Researcher: The target is the bacterial nucleoid-associated protein H0V95_09690. The site is an acidic, largely helical patch, and the binder is an antibody Fv.

Target: MPNQKQVNQMMQQVQKMQADMAAAQDALAAETIEASAGGGKVKAVVTGTGELQSISIAADVVDPDDVEMLEDLVVAAVSEGLRMAQAKQQERMGGAVGGLDLGGLGELLG

Starting binder: VH: QVQLVQSGAEVKKPGSSVKVSCKASGGSINSYVAHWVRQAPGQGLEWIGRIDAKVDLINYNQKFKGRATITADKSTSTAYMELSSLRSEDTAVYYCARQRSSRRNRETYWGQGTLVTVSS VL: QIQLTQSPSSLSASVGDRVTITCSASSSSKRLYWYQQKPGKAPKAWIYYASTLASGVPSRFSGSGSGTDYTLTISSLQPEDFATYYCQQSGALTSTFGGGTKVEIK

This is the structural model for those sequences.
């Protein structure tokens, strides 16, 4: 059974984790990530939170008789950007969660 | 007229690898997407992956990621599919299908199939 | 990954019958294709983009649908039409096939 001092310390850790997660979310929203496909012919810019910001397309991959190639390149670039954003989210959120001693919580509840 | 010829049948042991080839004649590989599809005995079609050699874009069915490798050799108009860590469940006919990429004038050509048998 | 459900899995029909087979996608698909396969043979491209017949496909075949629900229709079944038909969706990253519909003579 946790005593009052242990409960207060756990609550402070949770409050710090929430503040750290909010700061991480703000930092992610301010970051931009560029990904490309087709040797740089299509580029996508996304935020660390995974919001698509822009797409650039080289004119030489715009072929009205092969729209599938363009569609595939755009999806490839955007999907890579989203994967990179997810990796950044895990990195920053892992840091925020890492400040919380969940092992101590498990011991008290167990 | 594009014709696709695949390499011959193979018998493999579990744990080994197989590399199937698909050579095109009558067209440039730069104009074509190459798909690899397999069909186990009595079963339906299963997509393995594809390559667009014009822009070096390669995609895999997640089921085969880490085991399948799709490549192309533009100088010989040949696409390849290599499957590693073979299991008996990989026994199938492996097809290549090559496409002239046009949304309105798409043409798809199929190879004759390559039987790969995996048994101990 | 989009799943494709073909219905029926098999059917028996007589020459001259109107045949309809369906392909339902688990989420919206914009690139849907149909293939014909006869026993011991490689598949053949049949219908592109839900409704465009491949070269050499008889006009008794038609395709329709959008979003999640697609059909292949044979207006008057002929002896050479007995085969298994597969639908395929193709996204920019991955592709899947339906389980197939076997059309048999009876």
């Amino acid at each position: 059974m946790p005593n009052q001092k242990q409960v207060n310390q756990m609550m402070q850790q949770v409050q710090k984790m929430q503040a750290d997660m909010a700061a991480a979310q703000d930092a992610l929203a301010a970051e931009t990530i560029e990904a490309s496909a087709g040797g740089g012919k299509v580029k996508a810019v996304v935020t660390g939170t995974g919001e698509l910001q822009s797409i650039s397309i080289a004119a030489d991959v715009v072929d009205p008789d092969d729209v599938e190639m363009l569609e595939d390149l755009v999806v490839a670039a955007v999907s890579e950007g989203l994967r990179m954003a997810q990796a950044k989210q895990q990195e920053r959120m892992g840091g925020a969660v890492g400040g919380l001693d969940l092992g101590g919580l498990g011991e008290l509840l167990g | 007229q594009v014709q696709l010829v695949q390499s011959g049948a193979e018998v493999k042991k579990p744990g080994s690898s197989v590399k199937v080839s698909c050579k095109a004649s009558g067209g440039s590989i730069n104009s074509y997407v190459a798909h690899w599809v397999r069909q186990a005995p009595g079963q339906g079609l299963e997509w393995i992956g594809r390559i667009d050699a014009k822009v070096d874009l390669i995609n895999y069915n997640q089921k085969f990621k880490g085991r399948a490798t799709i490549t192309a050799d533009k100088s010989t108009s040949t696409a390849y599919m290599e499957l590693s860590s073979l299991r008996s469940e990989d026994t199938a006919v492996y097809y290549c299908a090559r496409q002239r990429s046009s949304r309105r004038n798409r043409e798809t050509y199929w190879g004759q199939g390559t039987l790969v048998t995996v048994s101990s | 990954q989009i799943q494709l459900t073909q219905s029926p899995s098999s059917l028996s029909a007589s020459v001259g019958d109107r045949v309809t087979i369906t392909c339902s996608a688990s989420s919206s698909s914009k690139r849907l294709y149909w293939y014909q396969q006869k026993p011991g043979k490689a598949p053949k491209a049949w219908i592109y983009y839900a409704s465009t017949l491949a070269s050499g496909v008889p006009s008794r075949f038609s395709g329709s649908g959008s979003g999640t629900d697609y059909t292949l229709t044979i207006s008057s079944l002929q002896p050479e039409d007995f085969a298994t038909y597969y639908c395929q969706q193709s996204g920019a990253l991955t592709s899947t096939f339906g389980g197939g519909t076997k059309v048999e003579i009876k």

Modeller: All structures here, and all verdicts on whether binding rises, falls or holds, are computed rather than measured. H: and L: mark the binder's heavy and light chains, each numbered sequentially; target residues have no prefix. Initially, binder arginines and tyrosines engage E68, E71 and D72, while other side chains cover M69, L73, V75 and A76.

Researcher: H:R103 grazes D65 and V67, and L:Y33 hydrogen-bonds to E68. Does H:R103M+L:Y33K bind less or more avidly than this starting baseline?

Modeller: About equally, by prediction, so the baseline stays. Neither new residue holds a contact. E68 loses its salt bridges to H:R106 and L:R31, but H:R104 gains one with D65, perhaps compensating.

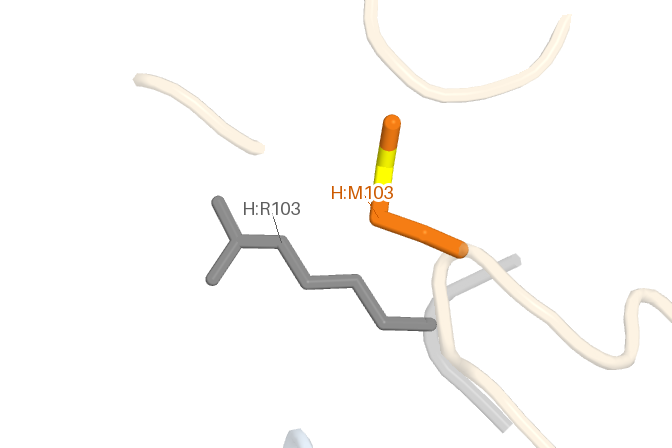
H:R103M, old side chain gray and new orange; target residues, blue in close-ups, are too distant to appear here. Here and below, any dashes link polar atoms that lie close in one sampled model; the text counts only contacts that most of the models share.

Researcher: H:K54 rests on M69, while H:R106 and L:Y49 bond with E68. Does H:K54I+H:R106N+L:Y49R make the binder stickier?

Modeller: No, it is predicted to be less sticky, with no reliable placement on the target. Removing partners of E68 may be the cost.

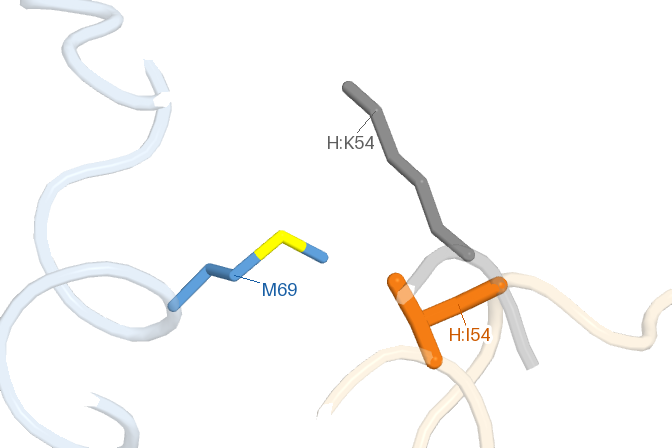
H:K54I beside target M69.

Researcher: H:S101 grazes D65 and D66, H:R103 is peripheral, and L:R31 salt-bridges E68, E71 and D72. Does H:S101K+H:R103H+L:R31K undermine the baseline?

Modeller: No, it keeps pace in the predictions, without being adopted. H:K101 meets D66, and H:H103 stays peripheral. L:K31 touches E68 but bridges only D72, which loses its bridge to H:R50. The D66 contact may offset those losses.

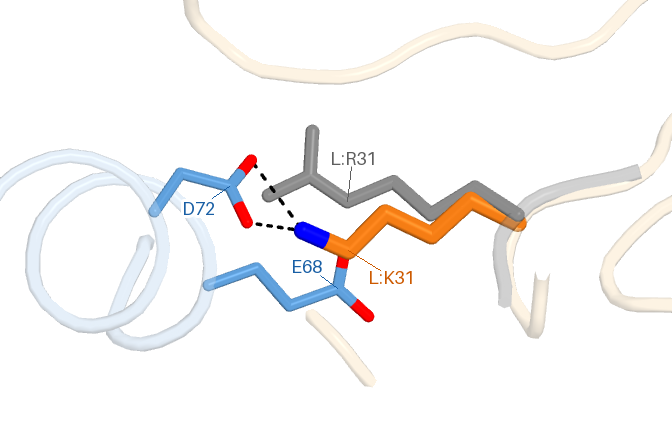
L:R31K with target E68 and D72.

Researcher: L:R31K+L:Y49W+L:L93R replaces that same arginine, a tyrosine bonded to E68, and a leucine against V75 and A76. Is binding less or more avid?

Modeller: Less avid, as modelled, and the pose is uncertain. Plausibly, tryptophan cannot reproduce the hydroxyl's bond, and arginine suits the nonpolar patch poorly.

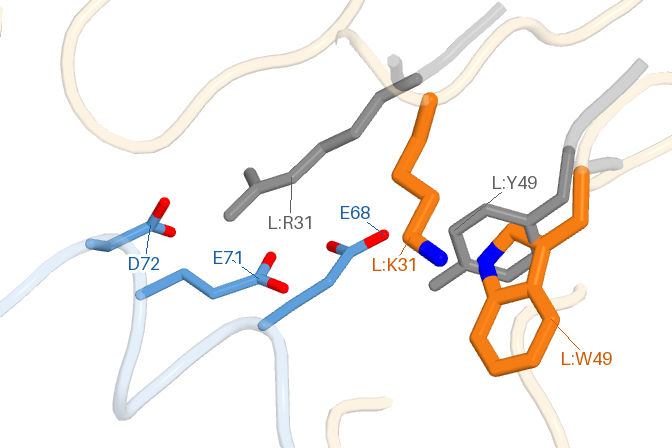
L:R31K+L:Y49W with target E68, E71 and D72.

Researcher: H:R50N+H:R103N+L:L93Y changes a salt-bridge partner of D72, the peripheral arginine and that leucine. Is this candidate stickier?

Modeller: No, less sticky by prediction, with no dependable pose. Losing the charge facing D72 could matter, as could crowding near V75.

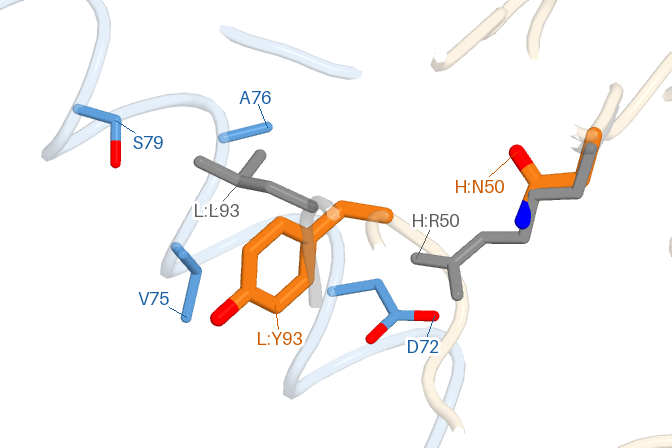
L:L93Y+H:R50N with target D72, V75, A76 and S79.

Researcher: H:L57 lies against D72, H:R103 skims D65 and V67, and L:Y49 bonds to E68. Does H:L57T+H:R103I+L:Y49K undermine what already works?

Modeller: Yes, predicted binding suffers, and the geometry is unresolved. Lysine may replace tyrosine's ring and hydroxyl poorly despite its attractive charge, though no swap is isolated.

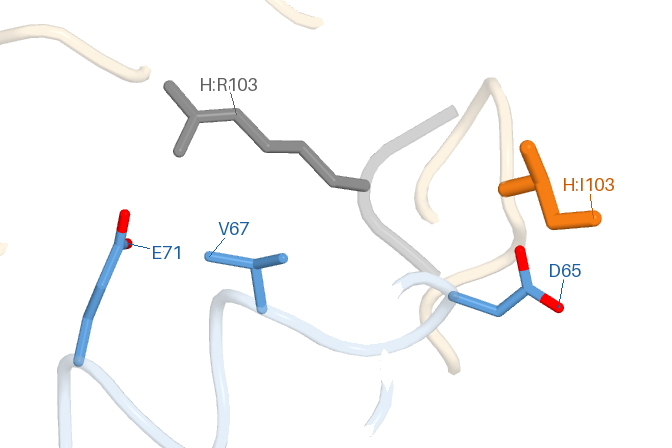
H:R103I with target D65, V67 and E71.

Researcher: H:K54D+H:L57V+L:Y49R alters residues touching M69, D72 and E68, respectively. Does it bind less or more avidly?

Modeller: Less avidly, the computation says, without settling on a pose. Aspartate may be repelled by this acidic surface. Every candidate replacing L:Y49 so far fares worse, though always with other swaps present.

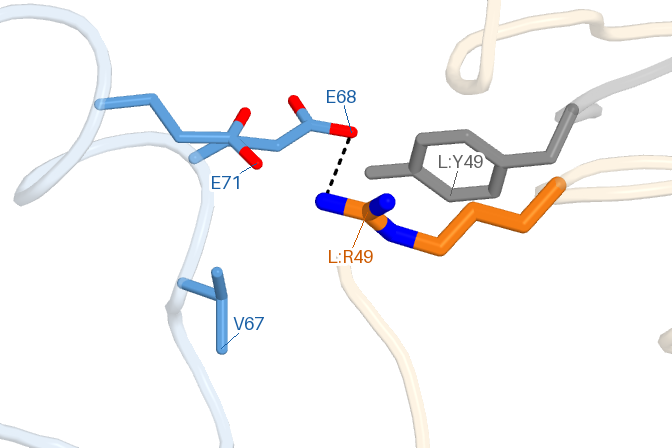
L:Y49R with target V67, E68 and E71.

Researcher: H:D52 only brushes M69, and H:R100 and L:T94 have no stable contacts. Does H:D52Y+H:R100Y+L:T94S make it stickier?

Modeller: Yes, it is predicted to be stickier and becomes the baseline. H:Y52 lies against M69 and D72, hydrogen-bonding to the latter; the other new residues make no lasting contact. H:K54 gains a bond to the D60 backbone, and H:R104 bridges D65. Trading an acid near D72 for a ring that donates a hydrogen bond is a plausible explanation, but the swaps share the credit.

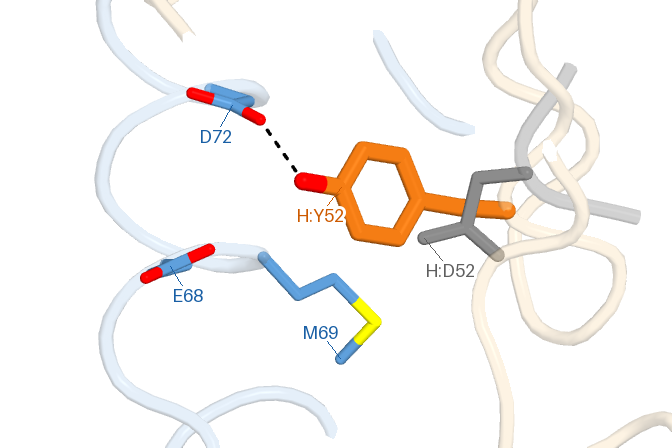
H:D52Y with target E68, M69 and D72.

Researcher: Now H:R50 bridges D72, H:K54 touches D60 and M69, and H:R106 has no regular partner. Does H:R50Y+H:K54V+H:R106H undermine this baseline?

Modeller: Yes, severely in the predictions, leaving no trustworthy pose. Stripping positive charge probably weakens attraction to the site, and valine's side chain cannot bond to the D60 backbone.

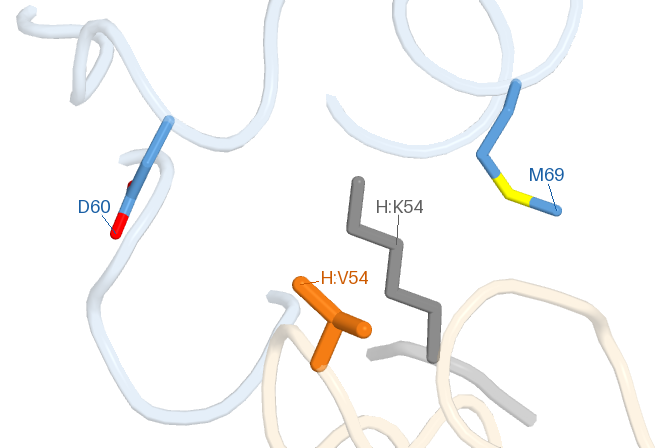
H:K54V with target D60 and M69.

Researcher: H:Y52 engages M69 and D72, H:V55 covers M69 and L73, and L:L93 touches V75. Is H:Y52F+H:V55L+L:L93F less or more avid?

Modeller: Less avid, as computed. H:F52 keeps only M69, H:L55 keeps only L73, and L:F93 shifts to A76 and S79. H:K54 and H:L57 also lose packing. The missing hydroxyl removes a bond to D72, and the bulkier replacements may disturb the fit.

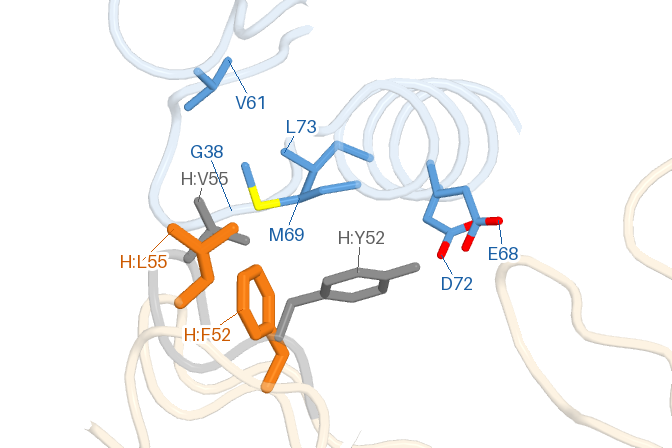
H:V55L+H:Y52F with target residues including M69, D72 and L73.

Researcher: L:R31 bridges E68, E71 and D72, and L:Y33 bonds to E68. Does L:R31Y+L:Y33G add stickiness?

Modeller: No, predicted stickiness drops. L:Y31 touches E68 and hydrogen-bonds to E71, while L:G33 holds nothing. H:R103 gains P64, but the H:K54 bond to D60 and the H:R104 bridge to D65 disappear. A neutral ring probably cannot replace arginine among clustered acids.

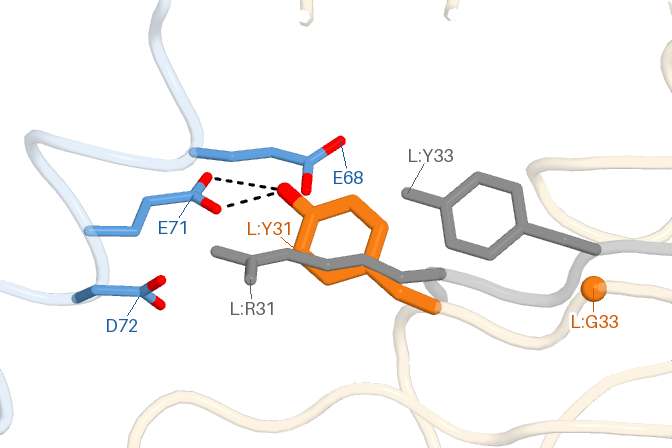
L:R31Y+L:Y33G with target E68, E71 and D72.

Researcher: Neither H:N30 nor H:V33 consistently touches the target. Does H:N30D+H:V33A undermine the baseline?

Modeller: No, it builds on it in the predictions, and both swaps carry forward. Neither new residue makes a stable contact, and the H:R104 bridge to D65 is lost, so the contacts do not explain the gain.

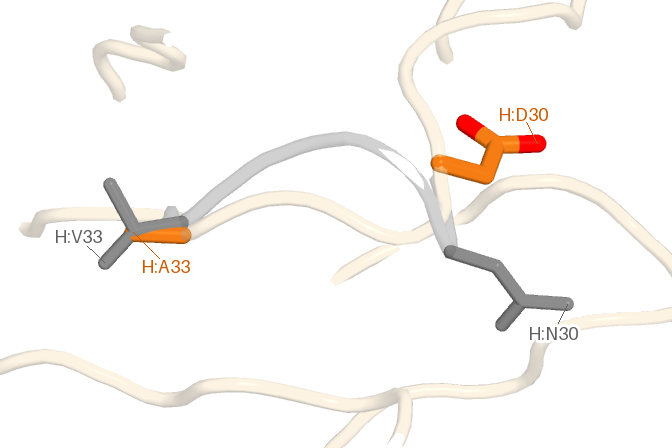
H:N30D+H:V33A, with no target residue near enough to draw.

Researcher: H:S31 brushes D66, L:G91 brushes D72, and L:S94 has no lasting partner. Does H:S31D+L:G91N+L:S94T bind less or more avidly?

Modeller: About equally, as modelled, so the baseline stands. Of the new residues, only L:N91 even grazes the target, at D72. H:Y100 settles against D65, apparently without net benefit.

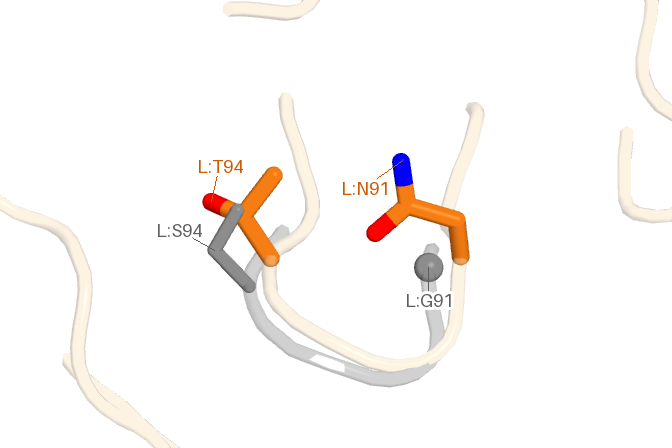
L:G91N+L:S94T, with no target residue in drawing range.

Researcher: H:T108I+L:T52N+L:G91N changes threonines without stable contacts, plus that glycine near D72. Is it stickier?

Modeller: Yes, stickier by prediction, and it becomes the baseline. H:I108 and L:N52 remain unengaged, and L:N91 just brushes D72. Elsewhere, H:Y100 hydrogen-bonds to D63 and lies against D63 and D65, while H:V55 leaves M69. The effect may be indirect, through loop positioning. L:G91N also appears in the preceding tie, so it cannot claim the gain alone.

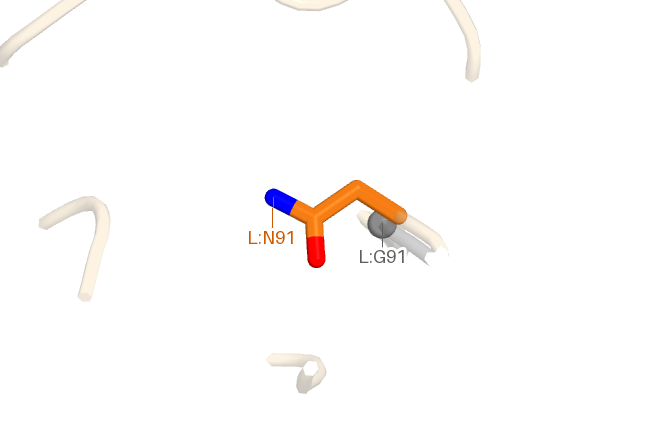
L:G91N, with no target residue close enough to show.

Researcher: H:Y52 holds M69 and D72, and L:Y33 bonds to E68. Does H:Y52I+L:Y33R undermine that arrangement?

Modeller: Yes, predicted binding is far worse, with no credible pose. Both rings and their hydroxyls are gone. An earlier candidate tolerates L:Y33K, which casts suspicion on H:Y52I, although the baseline and replacement differ.

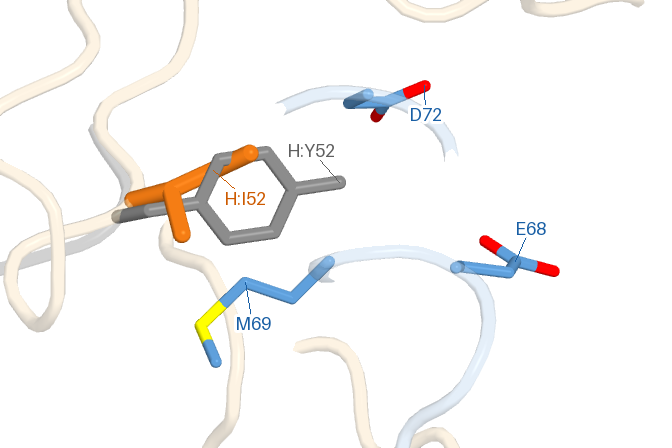
H:Y52I with target E68, M69 and D72.

Researcher: L:N91 grazes D72, L:S95 is unengaged, and L:A92 nestles against D72 and V75, its backbone bonding to D72. Is L:N91V+L:A92N+L:S95V less or more avid?

Modeller: About equally avid by prediction, so it is not kept. The valines hold nothing, L:N92 merely skims V75 and S79, and H:Y100 leaves D63 and D66. Gains elsewhere may compensate: H:V55 meets M69, H:R106 bridges E68, and L:L93 touches D72.

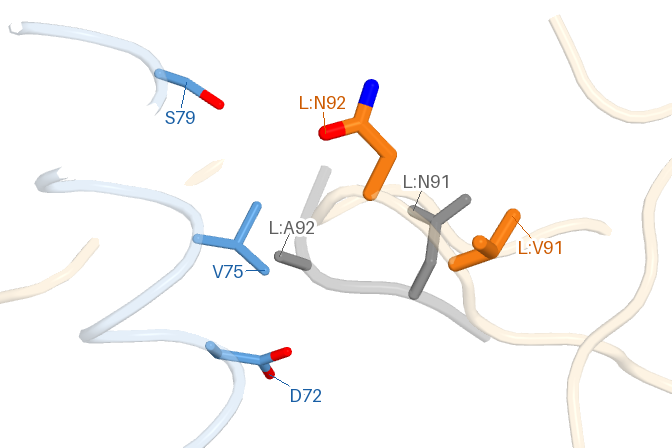
L:A92N+L:N91V with target D72, V75 and S79.

Researcher: Which design is best overall?

Modeller: The one carrying H:N30D+H:V33A+H:D52Y+H:R100Y+H:T108I+L:T52N+L:G91N+L:T94S. It is predicted to be far better than the start, with moderate confidence in its interface.

Final binder: VH: QVQLVQSGAEVKKPGSSVKVSCKASGGSIDSYAAHWVRQAPGQGLEWIGRIYAKVDLINYNQKFKGRATITADKSTSTAYMELSSLRSEDTAVYYCARQYSSRRNREIYWGQGTLVTVSS VL: QIQLTQSPSSLSASVGDRVTITCSASSSSKRLYWYQQKPGKAPKAWIYYASNLASGVPSRFSGSGSGTDYTLTISSLQPEDFATYYCQQSNALSSTFGGGTKVEIK

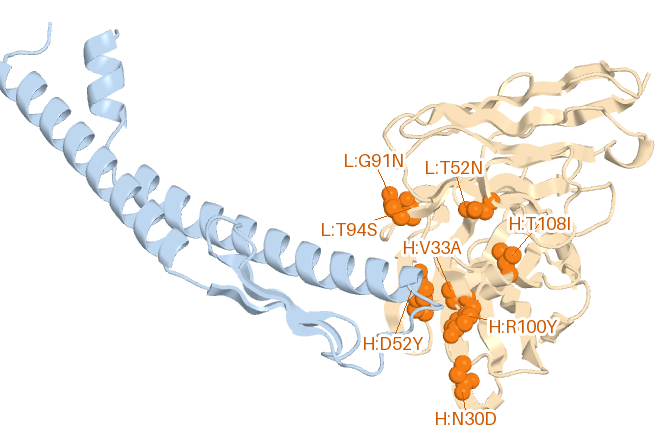
The final complex, target pale blue and binder pale orange, with side chains differing from the start as orange spheres.

Researcher: What does this target want from a binder?

Modeller: The predictions favor well-placed positive charges and hydrogen-bond donors. H:R50 and L:R31 pair with D72, the latter also with E71. Tyrosines supply hydroxyls, H:Y52 to D72 and L:Y33 and L:Y49 to E68. Modest nonpolar side chains, H:V55, H:L57 and L:A92, fit the helix around L73, V75 and A76. Along the adjoining loop, H:K54 reaches the D60 backbone, H:Y100 bonds to D63, H:R104 pairs with D65, and H:S101 and H:S102 bond to the target's backbone.

They disfavor combinations that strip those charges, replace H:Y52 or L:Y49, or add bulk at H:V55 and L:L93. Extra positive charge alone is no recipe, and positions without direct contact deserve attention. Because every candidate combines swaps, each single-position preference remains an inference.